The target is a bacterial Ig domain-containing protein from Brevibacterium.

Target sequence: MRRSAVLVSHPILTHRAEAASKSCKVSMSNSKPRQYSNTTVKVSKVGSKAKVTTTAHYKTTKTKKSATASTKGTANLNYYISGATPGKKVKVTVTAKKGKTSWSCSTSFTPKRK

Starting antibody Fv, numbered sequentially along each chain: VH: QVQLVQSGAEVKKPGSSVKVSCKASGGSIRNYGISWVRQAPGQGLEWMGWIYTKQIEENYAQKFQGRVIITADESSNTAYMELNSLKSEDTAVYYCAKRRPPKKKKDPDDPNRPEGIWGQGTMVTVSS VL: DIVLTQTPLSLPVSLGDQASISCRSSQSDEHDDDGDLLHWYLQKPGQSPKLLIYKASKRASGVPDRFSGSGSGTDFTLKISRVEAEDLGVYFCSQLGEGGGYTFGAGTKLELK

Computed backbone of the complex, before any changes:
């Protein structure tokens, strides 16, 4: 009974084991899309049928989209690049979940002037 | 012909939350998006965010630092905007407005044309 | 960021005057095709904004033909050929910004002298 604390005794805390997120893969169909055009976030290496959420982090706003991955663990999510600032990199973060398992990865794109 | 009718005026204390409703008639809100815009007294229009329920897409202006939650209930054909941790500077009229879904091809309903359909506005006053 | 600058901020008129309101977009490289993404709204006291002109020059349904919009690139103009009392109020220009949110100009108040 004596083990204590920090490792063990944050009682139930434990299970830090549930924390880690696995890596996925992600790329952009076009990493330098023109303003007022489309680009696609291509996600792979997630669980079959996982719920995939992508977030584009613009300078003044965030846009979130969700989709269910294919049986092969892939998802494509389209983004319309409205008036995003040309030359300013936009980070795209990806999370996916299925049961207790989660995945994360990121990519980016840089808008061009139309 | 879509119409948007908003909930009534509210008076709130700082630190509380408000949830404004926007009930649509004349078509399902699955078929378009809803934007939220506010206007402080004597000031201009300030965009807050939007939602598309069918496409499962949402967008939020960063200036609200996560205090805004935009949702929709398809069964009641109603969109909602919730603003948390209210401050006196949140005193404003809050509007919902219809937003066209993105389309890829040109047609008579050009997808970049803004809709002219706005709710009547909801005054939210935040005071101690 | 796209910033829309309206001039003038206040425009006193007499009924029957011609009025002209300017909106300039901060994107100096003229990324918009002939103002396709620039819109004009009128807000009367106590009312919600109403769309007047979309894509720089197209009148919304029910808008009288005394309203016209023009311009391209970064410079846009709304004209009223003969101001009527019902035209008084605040005019906003608007353009799509980041993530498909709208940016609005600060407004031009059209008011009687």

All structures here are computed, and every gain, loss or tie in binding is a prediction rather than a measurement.

## Mutant 1: VH I56E and VL D29N

VH Ile56, in CDR-H2, rests against the target's Ser66 and shares a backbone hydrogen bond with it. VL Asp29, in CDR-L1, forms a salt bridge with the target's Arg113.

Predicted binding is stronger, and this mutant becomes the parent sequence. Glu56 keeps the Ser66 contacts, while Asn29 lets go of the target. VL His31 gains contact with target Tyr36, and VL Asp33 loses its salt bridge to target Lys114. These changes do not clearly explain the gain, but the lost bridges appear dispensable.

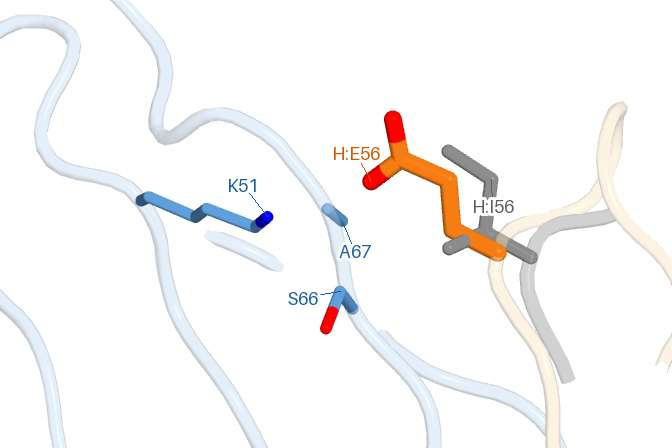
VH I56E near target Lys51, Ser66 and Ala67, with the old side chain gray, the new one orange and target residues blue. Each close-up shows one of several predicted models, with close polar atoms joined by dashes; a bond that most other predictions lack is treated as absent in the text.

## Mutant 2: VH N59Y and VL G97L

VH Asn59 hydrogen-bonds to the target's Thr63 and the backbone of its Lys62. In CDR-L3, the backbone of VL Gly97 bonds to target Ser82.

The mutant ranks lower and is dropped. Tyr59 lies against Thr63 without either hydrogen bond, and Leu97 only grazes target Thr60 and Thr61. VL Glu98 also loses its bonds to Thr60. New backbone bonds from VL Gly99 and Gly100 apparently cannot compensate, though either swap could be responsible.

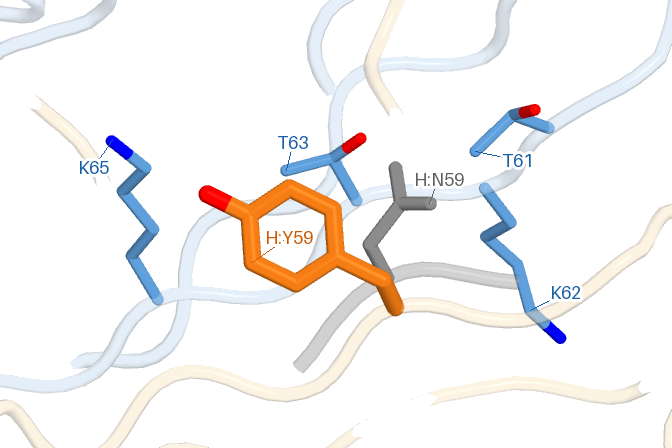
VH N59Y with target Thr61, Lys62, Thr63 and Lys65.

## Mutant 3: VH E58W and P111Q

VH Glu58 pairs its backbone with that of target Lys64, whereas VH Pro111, in CDR-H3, makes no lasting contact.

Computed binding goes down sharply, so the parent sequence stays. Trp58 keeps the backbone bond and spreads over target Thr53 and Lys64 through Ser66, while Gln111 remains unengaged. However, the antibody repositions, losing the bond from VH Asn59 to target Lys62 and a salt bridge from VL Asp32 to target Lys114. The bulky ring may disturb the fit, or removing proline may loosen CDR-H3.

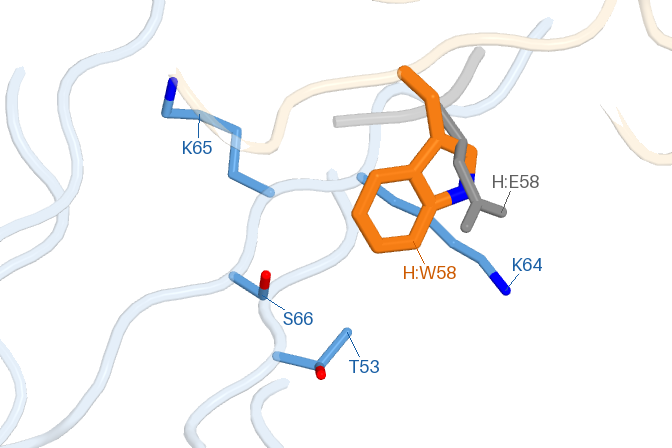
VH E58W with target Thr53, Lys64, Lys65 and Ser66.

## Mutant 4: VH D109L

VH Asp109 sits in CDR-H3 without a persistent partner on the target.

Predicted binding is essentially unchanged, and the swap is not kept. Leu109 finds no partner either, although VH Glu57 now touches target Thr63. Trading charge for a hydrophobic group probably matters little this far from the target.

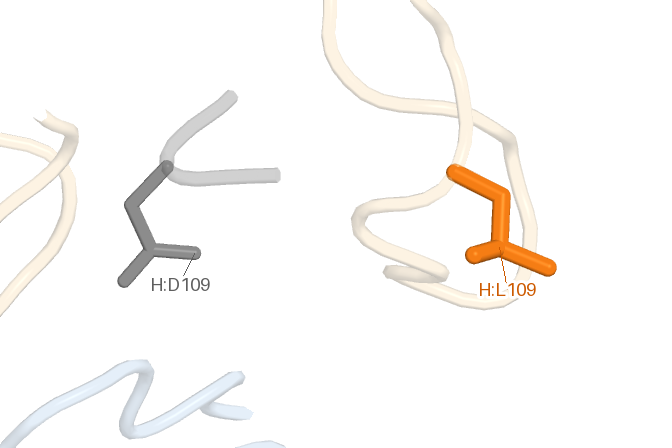
VH D109L, with the old binder overlaid on the new pose and no target residue near enough to draw.

## Mutant 5: VH E56S and VL G99L

VH Glu56 contacts target Ser66 and bonds to its backbone. VL Gly99, in CDR-L3, only brushes the target's Tyr58, Thr61, Thr63 and Ser82.

The modelled interface deteriorates, and neither swap is retained. Ser56 holds the backbone bond but loses the packing. Leu99 settles against target Tyr58, Ile81 and Ala84, yet VL Gly97 loses its bond to Ser82 and VL Asp1 its salt bridge to target Lys59. There seems to be room at VL 99, but hydrophobic packing may not repay these losses.

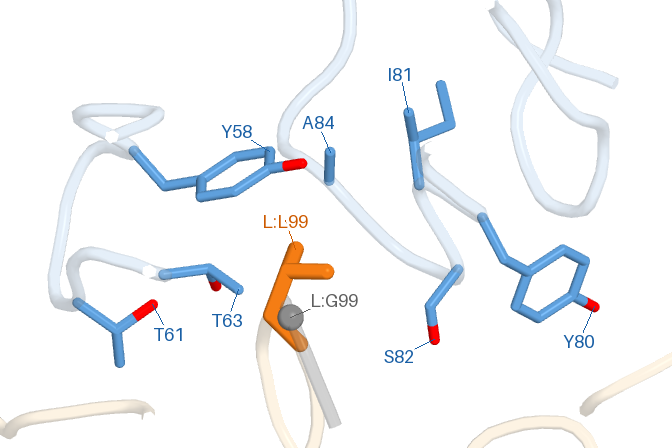
VL G99L with target Tyr58, Thr61, Thr63, Tyr80, Ile81, Ser82 and Ala84.

## Mutant 6: VH E56V and K105Y

VH Glu56 again starts from its packing and backbone bond with target Ser66. VH Lys105, in CDR-H3, has no stable contact.

This mutant ranks level with the parent sequence, which stands. Val56 reproduces the Ser66 contacts, and Tyr105 stays off the target. A backbone bond needs no particular side chain, which likely explains why the negative charge at VH 56 can go.

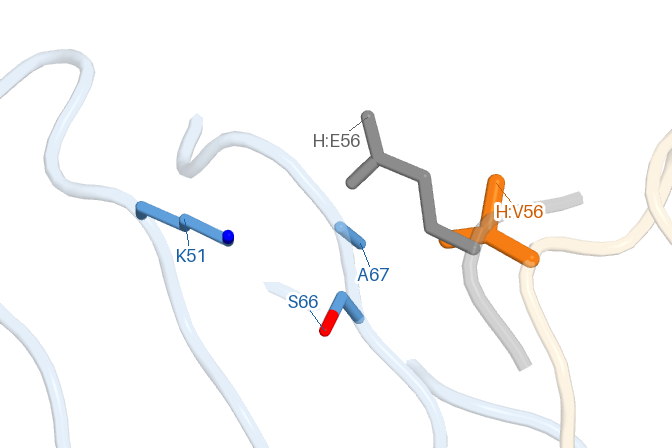
VH E56V with target Lys51, Ser66 and Ala67.

## Mutant 7: VL E30D

VL Glu30, in CDR-L1, has no regular contact with the target. The swap shortens it while preserving its charge.

The mutant is expected to be a stronger binder and is carried forward. Asp30 merely skims target Tyr36 and Lys114, but in CDR-L3, VL Leu96 now lies against target Ser82 and the backbone of VL Gly99 bonds to it. The benefit is plausibly indirect, with CDR-L1 letting its neighbouring loop settle.

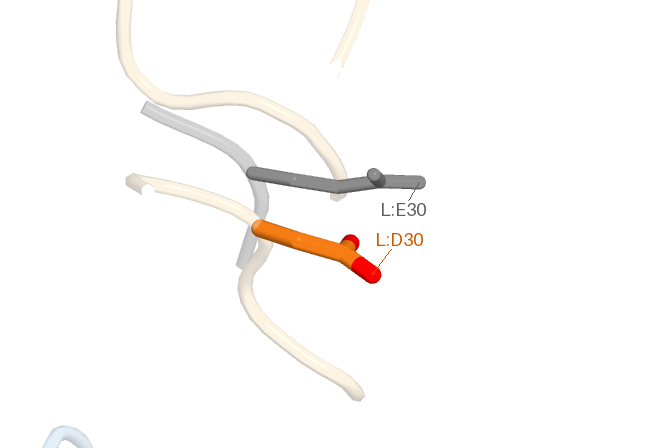
VL E30D, with no target residue near enough to draw.

## Mutant 8: VH D107R and VL H31Y

In the current parent sequence, VH Asp107 touches and hydrogen-bonds to target Asn78. VL His31 rests on target Tyr36 and bonds to target Tyr80.

Computed binding holds steady, and the swaps are set aside. Arg107 disengages, while Tyr31 keeps only the Tyr36 contact. The lost hydrogen bonds probably contribute little, and either ring seems able to sit beside Tyr36.

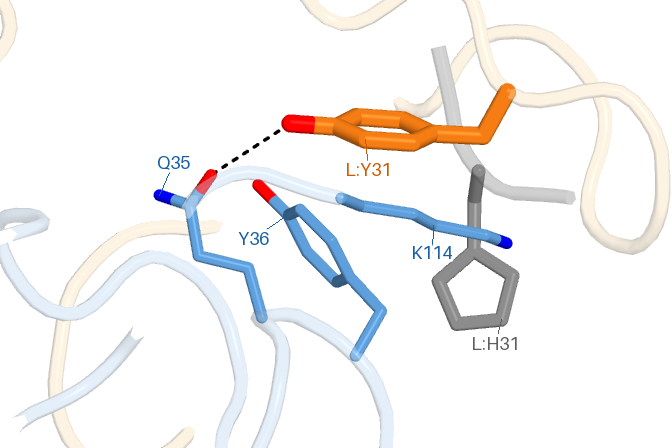
VL H31Y with target Gln35, Tyr36 and Lys114, the old binder overlaid on the new pose.

## Mutant 9: VL L37G and G99Q

VL Leu37 makes no sustained contact at this stage, and VL Gly99 offers only its backbone bond to target Ser82.

The modelled interface improves, giving a new parent sequence. Gly37 stays clear of the target. Gln99 nestles against target Tyr58, Ile81, Ser82 and Ala84, hydrogen-bonding to Tyr58 and the backbones of Tyr80, Ser82 and Ala84. VL Glu98 adds a bond to target Thr61, while VH Trp50, VH Asn59 and VL Asp1 each give up some contact.

Glutamine occupies much the same site as leucine did, but its amide can also satisfy backbone polar groups. That is the likeliest source of the gain, although L37G is not tested separately.

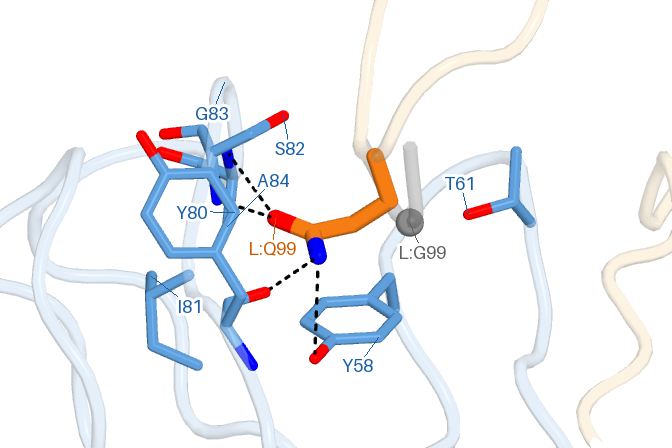
VL G99Q with target Tyr58, Thr61 and Tyr80 through Ala84.

## Mutant 10: VH E56D and E57D

VH Glu56 now has just its backbone bond to target Ser66. VH Glu57 lies along target Thr63 and Lys65, forming a salt bridge with the lysine.

Predicted binding is weaker, so the parent sequence is unchanged. Asp56 keeps the backbone bond and touches Ser66, while Asp57 preserves the salt bridge but no longer reaches Thr63. VH Asp107 regains its bond to target Asn78. The contacts explain little here; aspartate's general reluctance to adopt strand geometry may contribute.

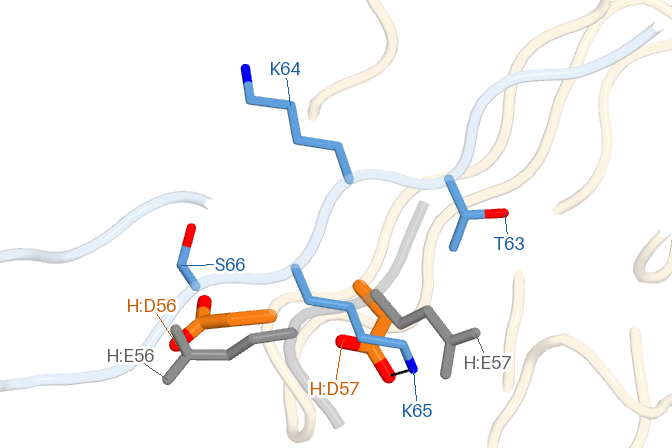
VH E56D and E57D with target Thr63 through Ser66.

## Mutant 11: VH E56R and E57L

The same glutamates are swapped, VH Glu56 with its backbone bond to target Ser66 and VH Glu57 with its Thr63 contact and Lys65 salt bridge.

The mutant ranks higher, and both swaps enter the parent sequence. Arg56 keeps the backbone bond, leans on Ser66 and reaches a new hydrogen-bond partner, target Thr68. Leu57 lies against Lys65, whose long hydrocarbon stem can suit a nonpolar neighbour. Reach and packing appear to count for more than charge pairing, though the credit cannot be divided.

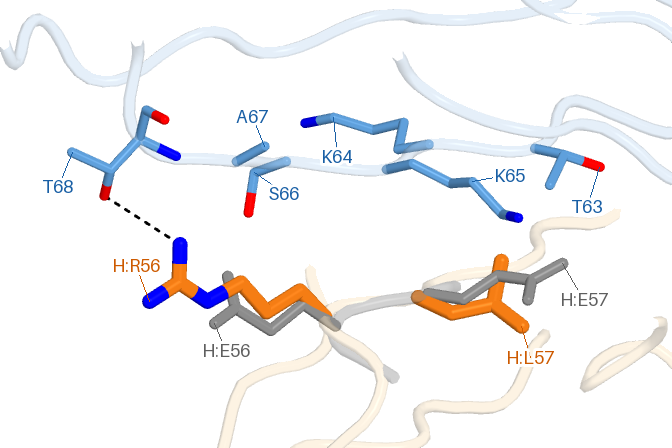
VH E56R and E57L with target Thr63 through Thr68.

## Mutant 12: VH N59L and VL Q99N

VH Asn59 hydrogen-bonds to target Thr63. VL Gln99 sits against target Tyr58 and Ile81 and bonds extensively to the stretch from Tyr80 to Ala84.

This mutant is expected to be a much weaker binder and is discarded. No reliable bound arrangement emerges, so new contacts cannot be described. Leucine's side chain cannot hydrogen-bond, and asparagine may be too short to replace glutamine; either or both could account for the drop.

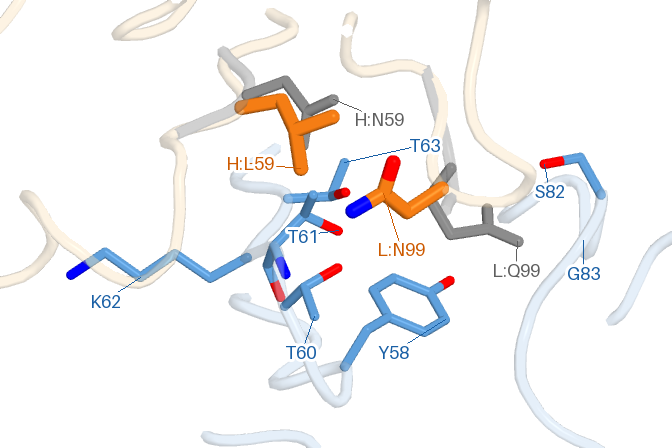
VL Q99N and VH N59L overlaid on the earlier design's pose, with target Tyr58, Thr60 through Thr63, Ser82 and Gly83.

## Mutant 13: VH D107N

VH Asp107 now rests against target Tyr80.

The ranking hardly moves, and the swap is not adopted. Asn107 keeps that contact and adds a hydrogen bond to target Asn38. Such a bond may simply replace one with water, bringing little net benefit.

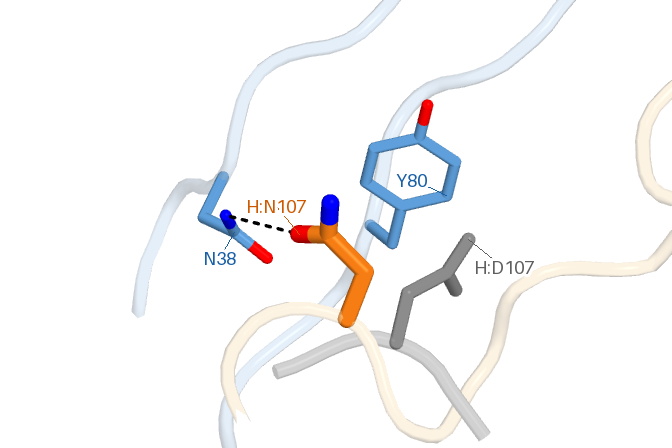
VH D107N with target Asn38 and Tyr80.

## Mutant 14: VH L57V and D107Y

VH Leu57 contacts target Lys65, and VH Asp107 contacts target Tyr80.

Predicted binding stays about the same, as does the parent sequence. Val57 still meets Lys65, while Tyr107 only grazes Lys65 and Tyr80. VH Asp109 forms a salt bridge with Lys65 and, with VH Asp110, engages Tyr80, but VL His31 leaves target Tyr36. A smaller hydrophobe seems adequate at VH 57, and the other changes may cancel out.

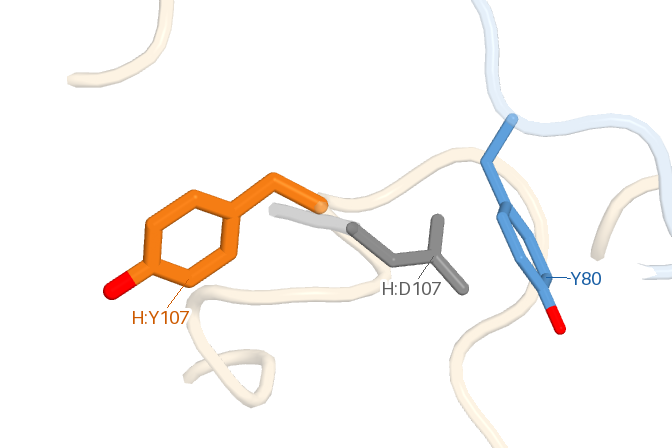
VH D107Y with target Tyr80.

## Mutant 15: VH D107K and VL D30L

VH Asp107 lies against target Tyr80, and VL Asp30 lightly touches target Tyr36.

Computed binding neither rises nor falls appreciably, so neither swap is kept. Lys107 and Leu30 make the same contacts as their predecessors, suggesting that neither position depends on negative charge.

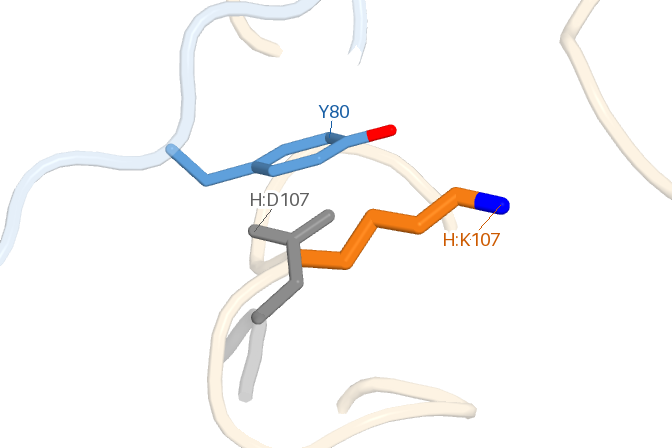
VH D107K with target Tyr80.

## The final design

The best design is mutant 11, whose predicted binding is far stronger than the starting antibody's and whose interface is modelled with confidence. It carries VH I56R and E57L, plus VL D29N, E30D, L37G and G99Q.

Final sequence: VH: QVQLVQSGAEVKKPGSSVKVSCKASGGSIRNYGISWVRQAPGQGLEWMGWIYTKQRLENYAQKFQGRVIITADESSNTAYMELNSLKSEDTAVYYCAKRRPPKKKKDPDDPNRPEGIWGQGTMVTVSS VL: DIVLTQTPLSLPVSLGDQASISCRSSQSNDHDDDGDGLHWYLQKPGQSPKLLIYKASKRASGVPDRFSGSGSGTDFTLKISRVEAEDLGVYFCSQLGEQGGYTFGAGTKLELK

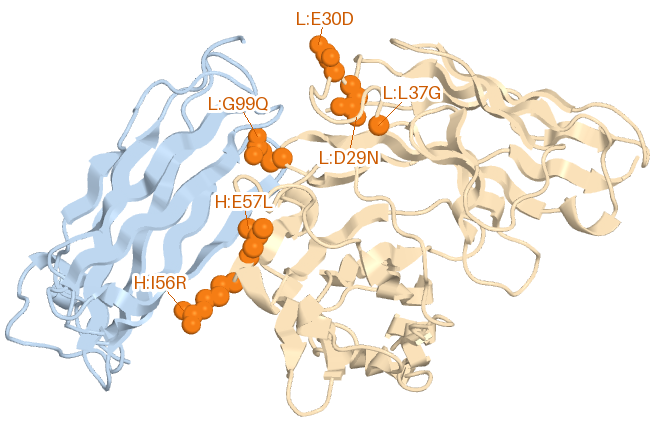
The final complex, with the target pale blue, the binder pale orange and side chains that differ from the start as orange spheres.

The predictions favor a binder that runs along the target's Thr60 to Ser66 segment, using backbone bonds from VH 56, 58, 60 and 62, with VH Trp47 against target Thr61. VH 56 accepts varied side chains. The preferred combination is a long arginine there, reaching target Thr68, and a hydrophobe at VH 57 against target Lys65. VH 59 is best left as asparagine, bonded to target Thr63, since both mutants replacing it rank lower.

In CDR-L3, the models favor glutamine at VL 99, long and polar enough to bond to the target's Tyr80 to Ala84 backbone, beside VL Glu98 gripping target Lys59 through Thr61. VL 31 keeps a ring near target Tyr36, and VL Asp32 pairs with target Lys114. VH 105, 107 and 109 appear tolerant and offer little gain.

The predictions discourage paired aspartates at VH 56 and 57. They also warn against tryptophan at VH 58, leucine at VL 97, and leucine or asparagine at VL 99, though each is tested only alongside another swap. Although the target is rich in lysine, well-placed hydrogen bonds and close packing appear to serve it better than salt bridges alone.